Mutating a minibinder against a DUF892 family protein

Target sequence: MTDLEDRLERFETLTAECELITQLATDSTKREFYLKLAEQCRQLAVDLRQEIATKADATKTAATKAAA

Starting binder sequence: SEEEEEVSAAAEAIMQQIYNILSGLAKDQKKHFEEAKKRGDKKDLKIIKRQLKVAVRIIIVISERASDELKKRLKKVKKALEKLIKKAEEAINS

Here is the predicted structure of the unmutated complex.
């Protein structure tokens, strides 16, 4: 949990940094590379966020089962 | 499980796309570095260095979960980016 949450935070920070680079870039080629990079990093963050949620649900399900 | 494998396969595909983007970025940023160095544009060199460090940090984070084959590819691009960062630092401080 903590390791995945730390990785998510770092990815969200890196995604935001790529988005800022894209917004400020005057060169179209640099802008295109950082835009595509931001999009892929955002997709990984979504994927990681879903993994964290899945593991949280599994823990909740296990706790409910044990209580029963 | 199939869910874990699908997430892992999807994540690997995204990381492979990041590798492809970074390979092109390394070539593009090398060109921008050489132009900034010729102009003696230390402000642009500092910007290039900062941006290359973002790319390197992305590689570090994704390498933690990448397949062994992708890790090897990422390491090569990381070394290329780090070489440019070092050259930029030298040009800034010269």
């Amino acid at each position: 949990m903590t390791d995945l949450e730390d990785r998510l935070e770092r990815f969200e920070t890196l995604t935001a940094e790529c988005e800022l680079i894209t917004q400020l870039a005057t060169d179209s080629t640099k802008r295109e590379f950082y835009l595509k990079l931001a999009e892929q990093c955002r997709q990984l963050a979504v994927d990681l966020r879903q993994e964290i949620a899945t593991k949280a649900d599994a823990t909740k399900t296990a706790a409910t089962k044990a209580a029963a | 499980s199939e869910e874990e494998e699908e997430v892992s396969a999807a994540a690997e595909a995204i990381m492979q796309q990041i590798y492809n983007i970074l390979s092109g970025l390394a070539k593009d940023q090398k060109k921008h570095f050489e132009e900034a160095k010729k102009r003696g544009d230390k402000k642009d060199l500092k910007i290039i260095k900062r941006q290359l460090k973002v790319a390197v940090r992305i590689i570090i984070v994704i390498s933690e979960r990448a397949s062994d084959e992708l890790k090897k590819r990422l390491k090569k691009v990381k070394k290329a980016l780090e070489k440019l960062i070092k050259k930029a630092e030298e040009a800034i401080n010269s």

The target was a DUF892 family protein from Alphaproteobacteria, possibly a single domain of it, and the binder was a 94-residue minibinder. All structures and binding effects described here were computed, not measured.

The site was mostly helical. The binder's first helix lay along target Phe33, Tyr34, Leu37, Gln40 and Leu44, while its second covered target Phe11, Leu14 and Glu17. Target Arg7 and Arg10 stood at one end of the site, and target Asp27 and Lys30 at the other. Each variant was made from the best design so far, called the incumbent, and compared with it.

Binder Ile21 to Trp was evaluated first, and this variant was predicted to bind far more weakly than the incumbent. The isoleucine had rested against target Phe33, Lys36 and Leu37. The binder now docked differently, with the tryptophan touching target Phe11 and Leu48 and hydrogen bonding to the backbone of Arg7. The large indole probably did not fit the original space, and its new contacts were no substitute.

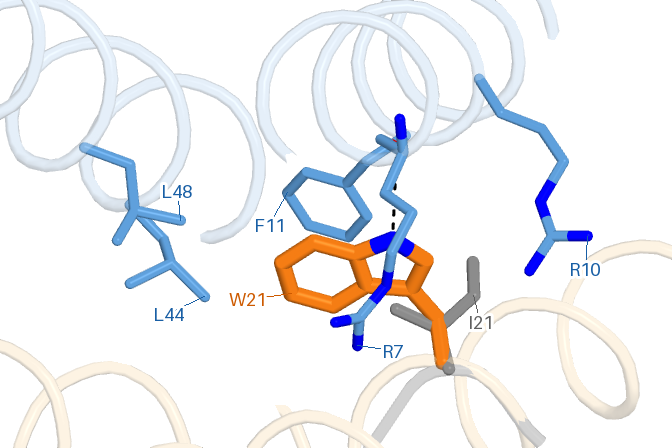
Binder Ile21 to Trp near target Arg7, Phe11 and Leu48, with the old side chain gray, the new one orange and target residues blue. The close-ups each come from a single predicted structure, whose polar contacts are dashed; the description keeps to bonds found in a majority of the models.

Given binder Ile18 to Gln, the variant was expected to fall far short of the incumbent. Ile18, in the first helix, had lain against target Leu37 and Gln40, and with glutamine no reliable complex emerged. A buried amide needs hydrogen-bond partners, which a leucine side chain cannot supply, so this spot probably suited hydrocarbon better.

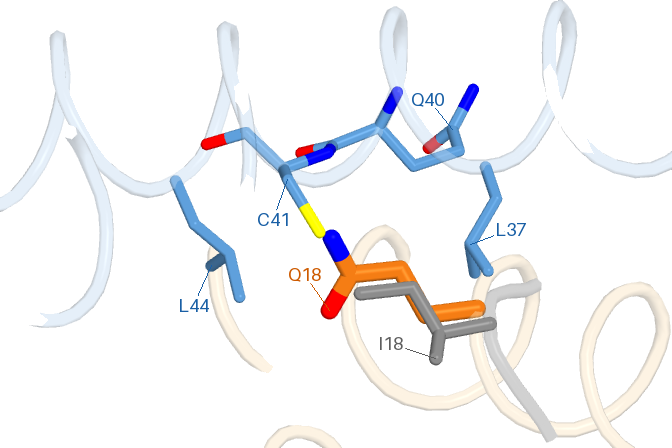
Binder Ile18 to Gln beside target Leu37, Gln40, Cys41 and Leu44.

With binder Gln29 to Glu, the modelled complex seemed more tightly bound. The glutamine, further along the first helix, had only grazed target Lys30. Glutamate formed a salt bridge with that lysine and a hydrogen bond to target Tyr34. Elsewhere, binder His32 settled against Lys30 and binder Glu5 paired with target Arg7. Since glutamine and glutamate have nearly the same shape, the added charge was the likely cause. This variant became the incumbent.

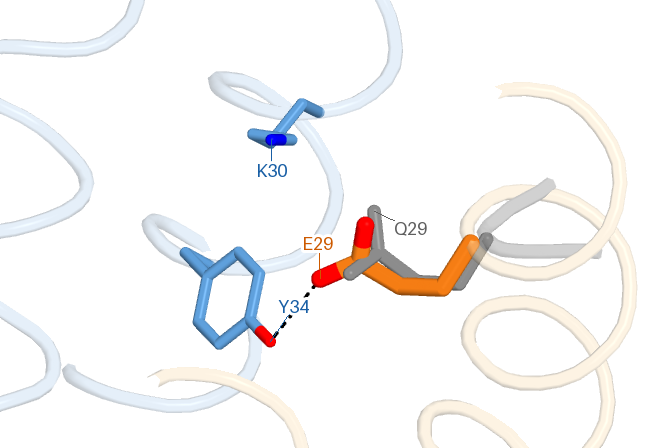
Binder Gln29 to Glu with target Lys30 and Tyr34.

Binder Leu25 to Asn, together with Glu64 to His, seemed to diminish predicted affinity greatly. Leu25 had sat against the rings of target Phe33 and Tyr34, and Glu64, in the second helix, had formed a salt bridge with target Arg7. The variant could not be placed with confidence. Losing either the nonpolar contact or the charge pair might have been responsible.

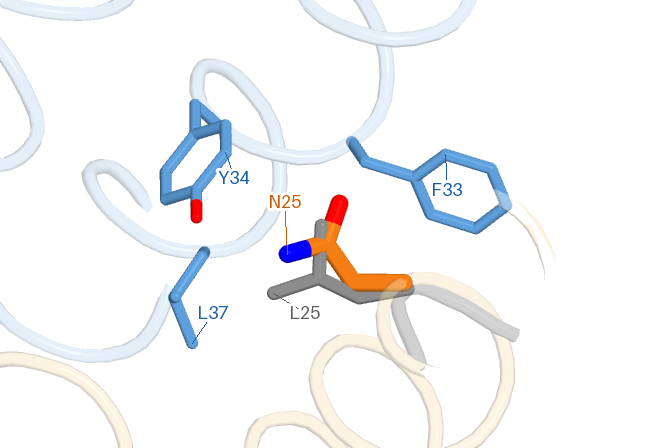
Binder Leu25 to Asn beside target Phe33, Tyr34 and Leu37.

In the binder His32 to Gln variant, the predicted hold on the target was essentially unchanged. Histidine had hydrogen bonded to target Asp27, in a loop, and leaned on Asp27 and Lys30. Glutamine kept the hydrogen bond and the Lys30 contact, although nearby binder Asp28 lost its hydrogen bond to target Thr29. Either polar side chain apparently served at this edge, and the incumbent stayed.

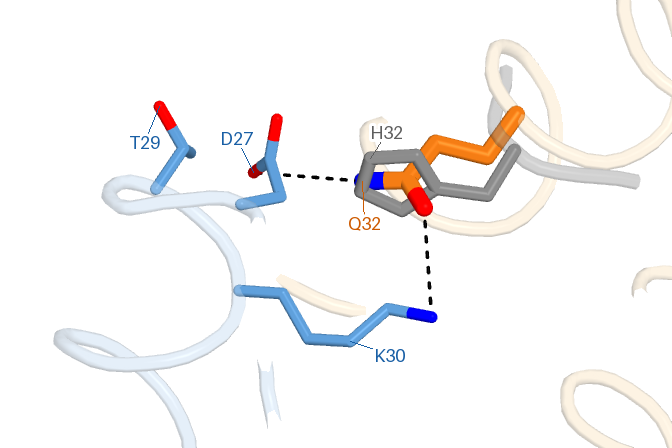
Binder His32 to Gln with target Asp27, Thr29 and Lys30.

The verdict on binder Gly24 to Thr was a large predicted setback. Glycine had scarcely reached target Phe33, whereas threonine pressed against it. Meanwhile binder Ile18 lost touch with target Leu37 and Cys41, and binder Ile21 with target Gln40. The branched side chain may have propped the first helix away from the target. Filling an apparent gap can cost more than the new contact returns.

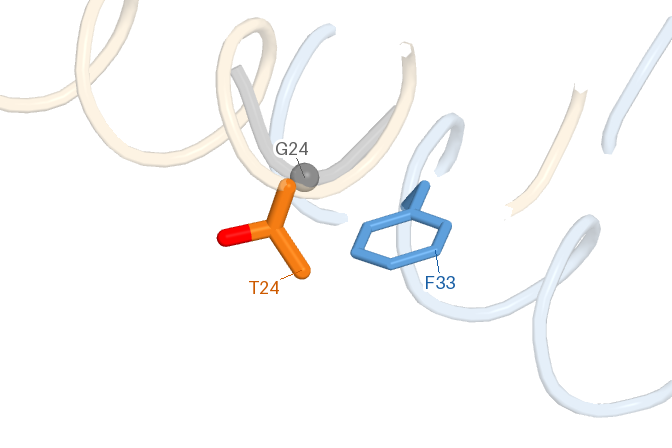
Binder Gly24 to Thr next to target Phe33.

When binder Arg57 to Ala was evaluated, it was predicted to bind about as strongly as the incumbent. Both side chains touched target Leu14 from the second helix. The arginine's salt bridge to target Glu17, seen in the starting model, was absent from the incumbent's, so its charged tip probably contributed little. Arg57 was retained.

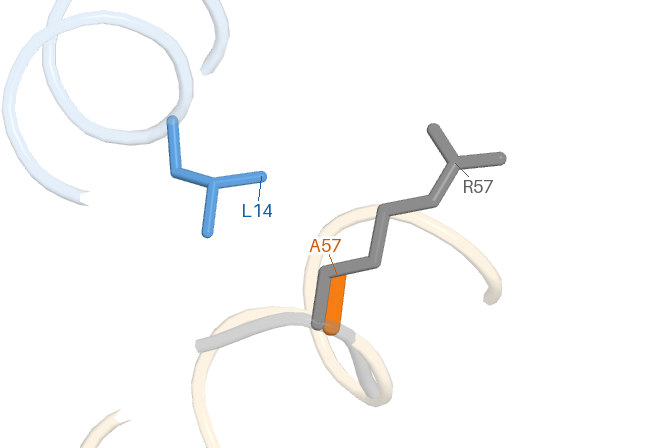
Binder Arg57 to Ala next to target Leu14.

Given binder Val61 to Lys, the variant was expected to trail the incumbent by a wide margin. Valine had rested on target Phe11, and the lysine variant had no dependable docking arrangement. The mutation put a long, positive side chain on a nonpolar patch near target Arg7 and Arg10, so both burial of the charge and repulsion were plausible penalties.

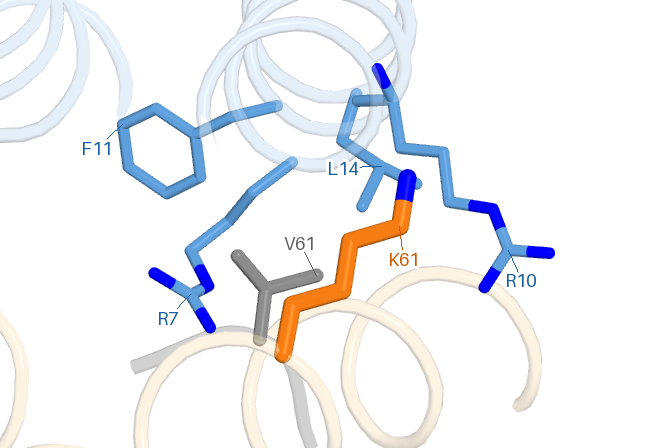
Binder Val61 to Lys among target Arg7, Arg10, Phe11 and Leu14.

With binder Glu29 to Leu, the complex was predicted to be much more loosely bound, and its geometry was uncertain. Leucine could reproduce neither the salt bridge to target Lys30 nor the hydrogen bond to target Tyr34. This supported the inference that the position was useful for its carboxylate.

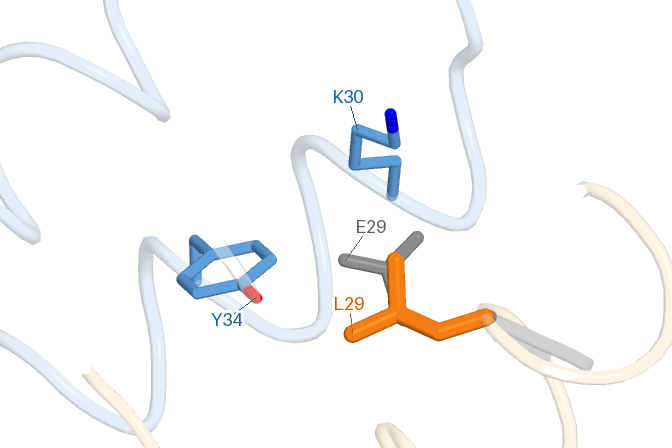
Binder Glu29 to Leu beside target Lys30 and Tyr34.

Binder Ile18 to Tyr seemed to cut computed affinity sharply. In the incumbent, Ile18 nestled among target Leu37, Gln40 and Cys41, but the tyrosine variant gave no trustworthy complex. Its ring was probably too bulky, and its hydroxyl awkward to bury. Taken with the glutamine result, this suggested a need for a compact, nonpolar side chain.

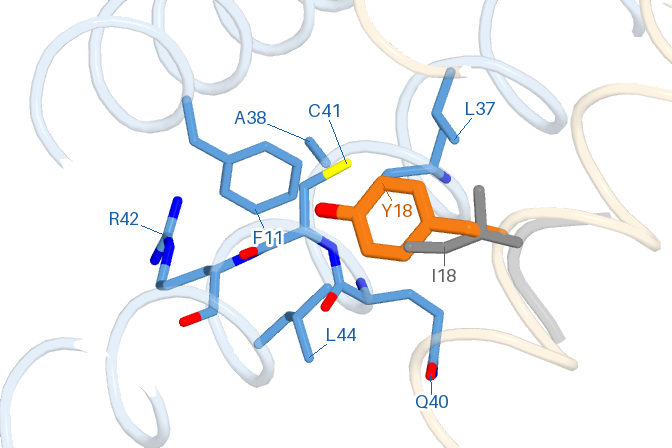
Binder Ile18 to Tyr among target Phe11, Leu37, Gln40, Cys41 and Leu44.

In the variant combining binder Ile14 to Asp with Ile62 to Met, the predicted hold on the target was far weaker. Ile14 had covered target Gln40, Gln43 and Leu44, while Ile62 had met target Phe11. No convincing placement was found. A charge against leucine looked harsher than an exchange of nonpolar side chains, but neither mutation was tested alone.

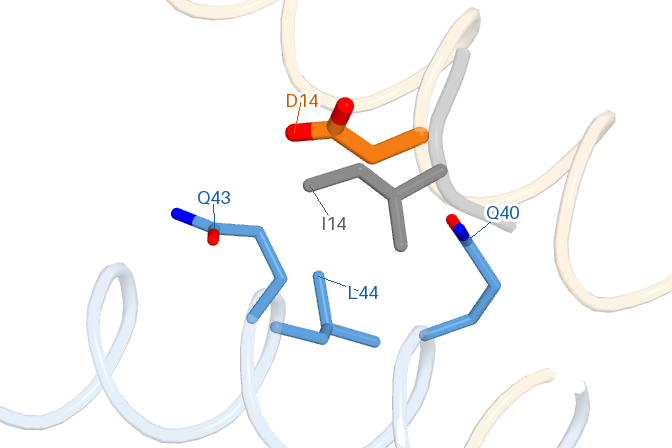
Binder Ile14 to Asp beside target Gln40, Gln43 and Leu44.

For binder Glu64 to Arg, the prediction was a severe setback. The salt bridge to target Arg7 gave way to a positive charge close to both Arg7 and Arg10. Binder Val61 gained contacts with target Arg10 and Leu14, but binder Ile18 and Ile21 lost some of theirs. Turning attraction into repulsion was the simplest explanation, and it argued for an acid at this position.

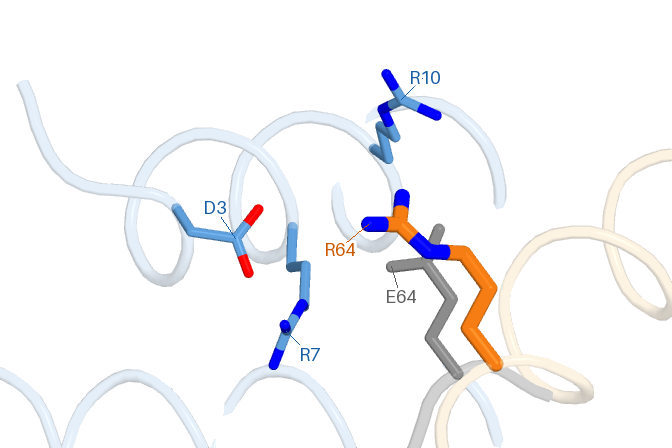
Binder Glu64 to Arg with target Asp3, Arg7 and Arg10.

On evaluation, binder Gln51 to Asp was predicted to bind more strongly than the incumbent. This second-helix glutamine had touched target Ile21 and Lys30, hydrogen bonded to Lys30, and made a backbone hydrogen bond with target Tyr34. Aspartate preserved the arrangement but turned the bond to Lys30 into a salt bridge. Among other shifts, binder Glu29 closed in on Lys30, binder Val61 reached target Arg10 and Leu14, and binder Ile18 left target Cys41. Flanking the lysine with acids from both helices probably drove the gain. This variant became the incumbent, carrying Glu29 and Asp51.

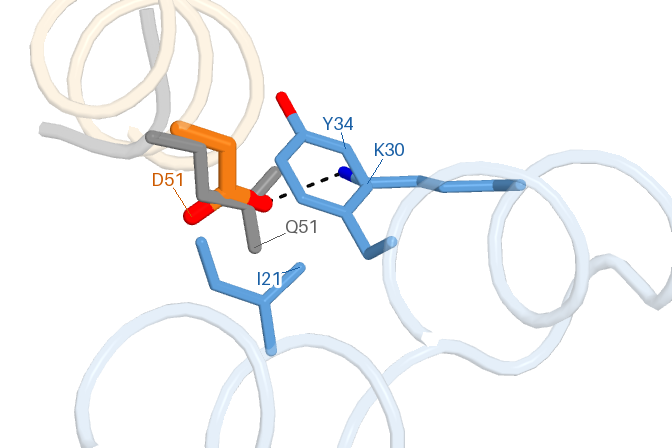
Binder Gln51 to Asp with target Ile21, Lys30 and Tyr34.

Given binder Met15 to Val and Asp51 to Tyr, the variant was expected to bind far less well than the incumbent. Met15 had reached target Leu44, and Asp51 had paired with target Lys30. The resulting model was too uncertain to show contacts. Tyrosine removed the charge and added bulk, while valine shortened a nonpolar side chain, so either could have done the damage.

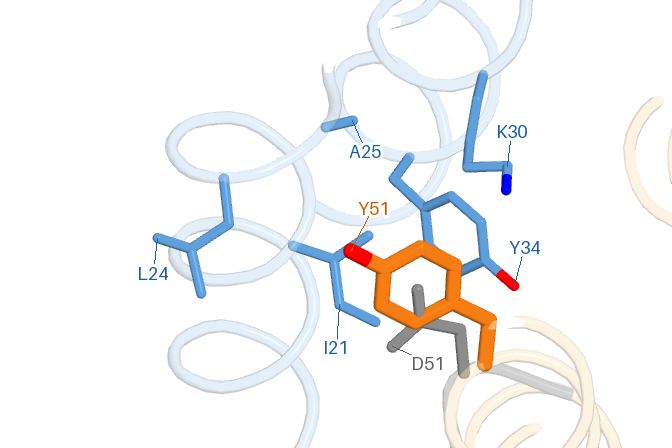
Binder Asp51 to Tyr among target Ile21, Leu24, Lys30 and Tyr34.

With binder Ala11 to Leu, the modelled complex seemed more loosely bound. The alanine, early in the first helix, had just brushed target Leu44 and Asp47. Leucine lay against Asp47, a poor partner for hydrocarbon, which may explain the decline. The distant hydrogen bond from binder Asp28 to target Thr29 also vanished, but that had happened without penalty in the Gln32 variant.

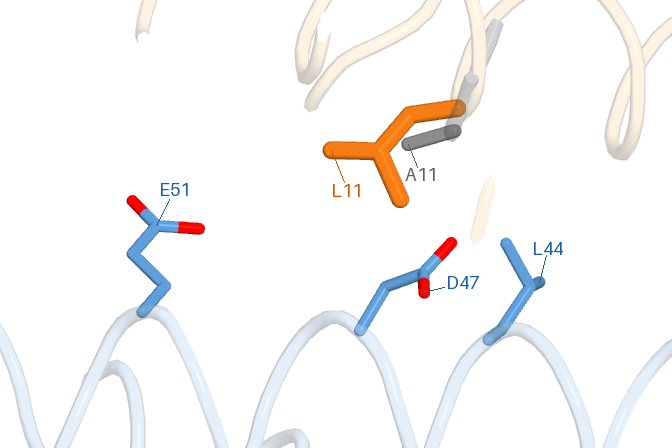
Binder Ala11 to Leu near target Leu44, Asp47 and Glu51.

Binder Glu29 to Trp seemed to lower predicted affinity drastically. The glutamate's bonds to target Lys30 and Tyr34 disappeared, and the binder took up another orientation, with the tryptophan on target Leu44. As with leucine, a hydrophobic side chain apparently could not replace the acid, even with Asp51 present.

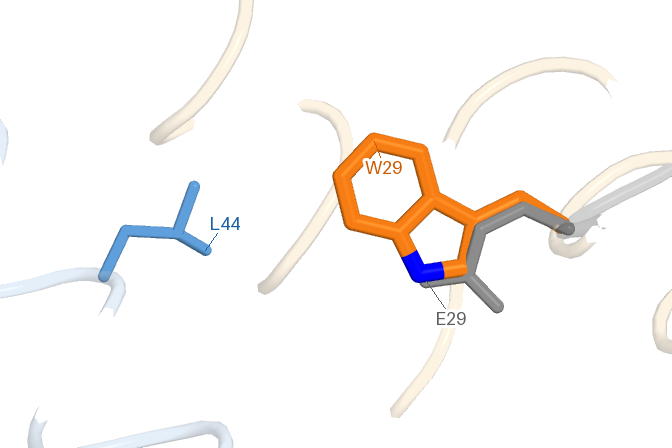
Binder Glu29 to Trp with target Leu44.

In the variant with binder Asp28 to Leu and Arg65 to Lys, the predicted hold on the target was stronger. Asp28 had hydrogen bonded to target Thr29 and touched Phe33, but sat near the like-charged target Asp27. Leucine removed that repulsion and spread across target Thr29, Lys30 and Phe33. Arg65 had formed a salt bridge with target Glu51 while crowding the positive target Arg7. Lysine still touched Arg7, without the close charge clash or the bridge.

Relief of repulsion and broader nonpolar contact were plausible reasons, though the credit could not be divided between the mutations. The gain came despite lost hydrogen bonds from binder Glu29 to target Tyr34 and from binder His32 to target Asp27. This variant became the incumbent, adding Leu28 and Lys65.

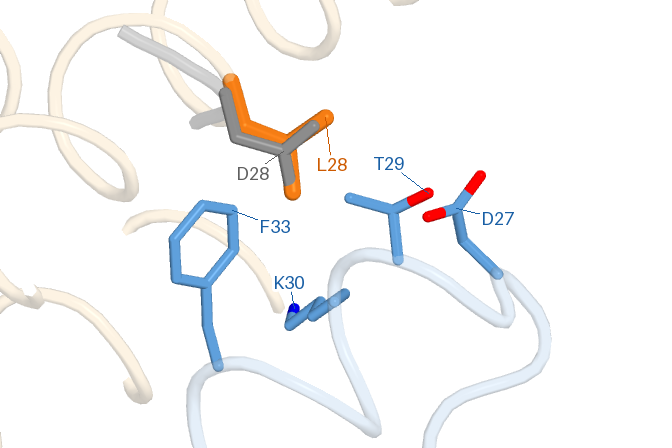
Binder Asp28 to Leu with target Asp27, Thr29, Lys30 and Phe33.

The verdict on binder Leu25 to Arg with Ile62 to Asp was a major predicted setback. Leu25 had lain on target Phe33 and Tyr34, and Ile62 on target Phe11, and the variant found no credible way to dock. Both mutations put charges where hydrocarbon had met aromatic rings, and their effects could not be separated.

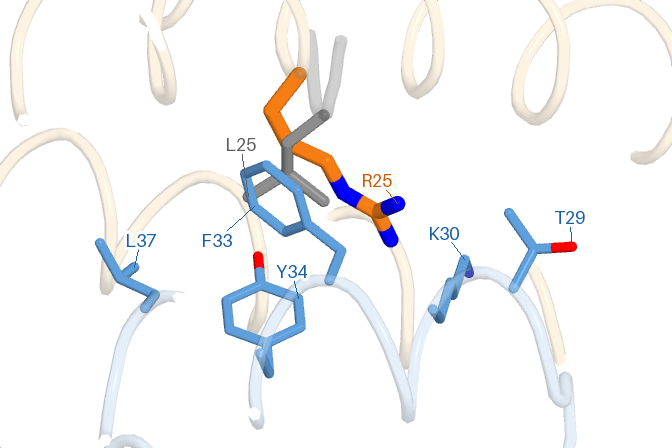
Binder Leu25 to Arg near target Lys30, Phe33, Tyr34 and Leu37.

The best design overall carried Asp28 to Leu, Gln29 to Glu, Gln51 to Asp and Arg65 to Lys. It was predicted to bind far better than the starting binder, with a confidently modelled interface.

Final binder sequence: SEEEEEVSAAAEAIMQQIYNILSGLAKLEKKHFEEAKKRGDKKDLKIIKRDLKVAVRIIIVISEKASDELKKRLKKVKKALEKLIKKAEEAINS

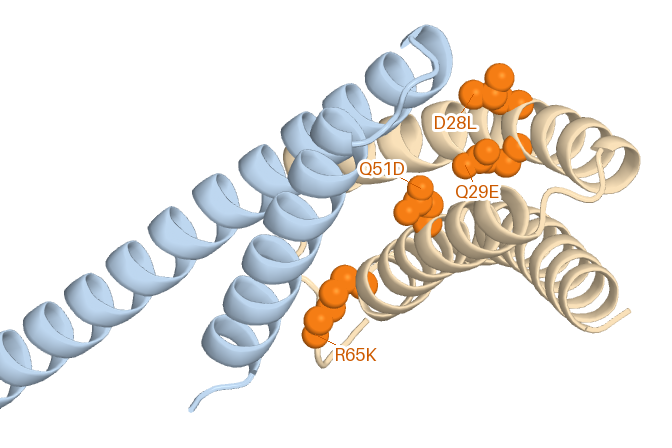
The whole final complex, with the target pale blue, the binder pale orange and the side chains that differ from the start as orange spheres.

The predictions favored a nonpolar core of moderately sized side chains. Binder Ile18 and Ile21 suited the stretch from target Phe33 to Gln40, and binder Val61 suited target Phe11. Binder Ile14, Met15, Leu25 and Ile62 also lined this core, but they were changed only in pairs, and Leu22 and Ile58 were never varied, so their individual needs remained less certain.

Around the core, the predictions favored acids facing the target's positive charges: binder Glu29 and Asp51 at target Lys30, and binder Glu64 at target Arg7 and Arg10. Leucine at binder position 28, near target Asp27 and Phe33, and lysine at 65 were favored as a pair. Binder position 32 accepted glutamine and position 57 accepted alanine.

The changes to avoid, by these predictions, were large rings at binder positions 18 and 21, polar or charged groups in the core, positive charge at 61 or 64, hydrophobic replacements for Glu29, and extra bulk at Gly24 or Ala11.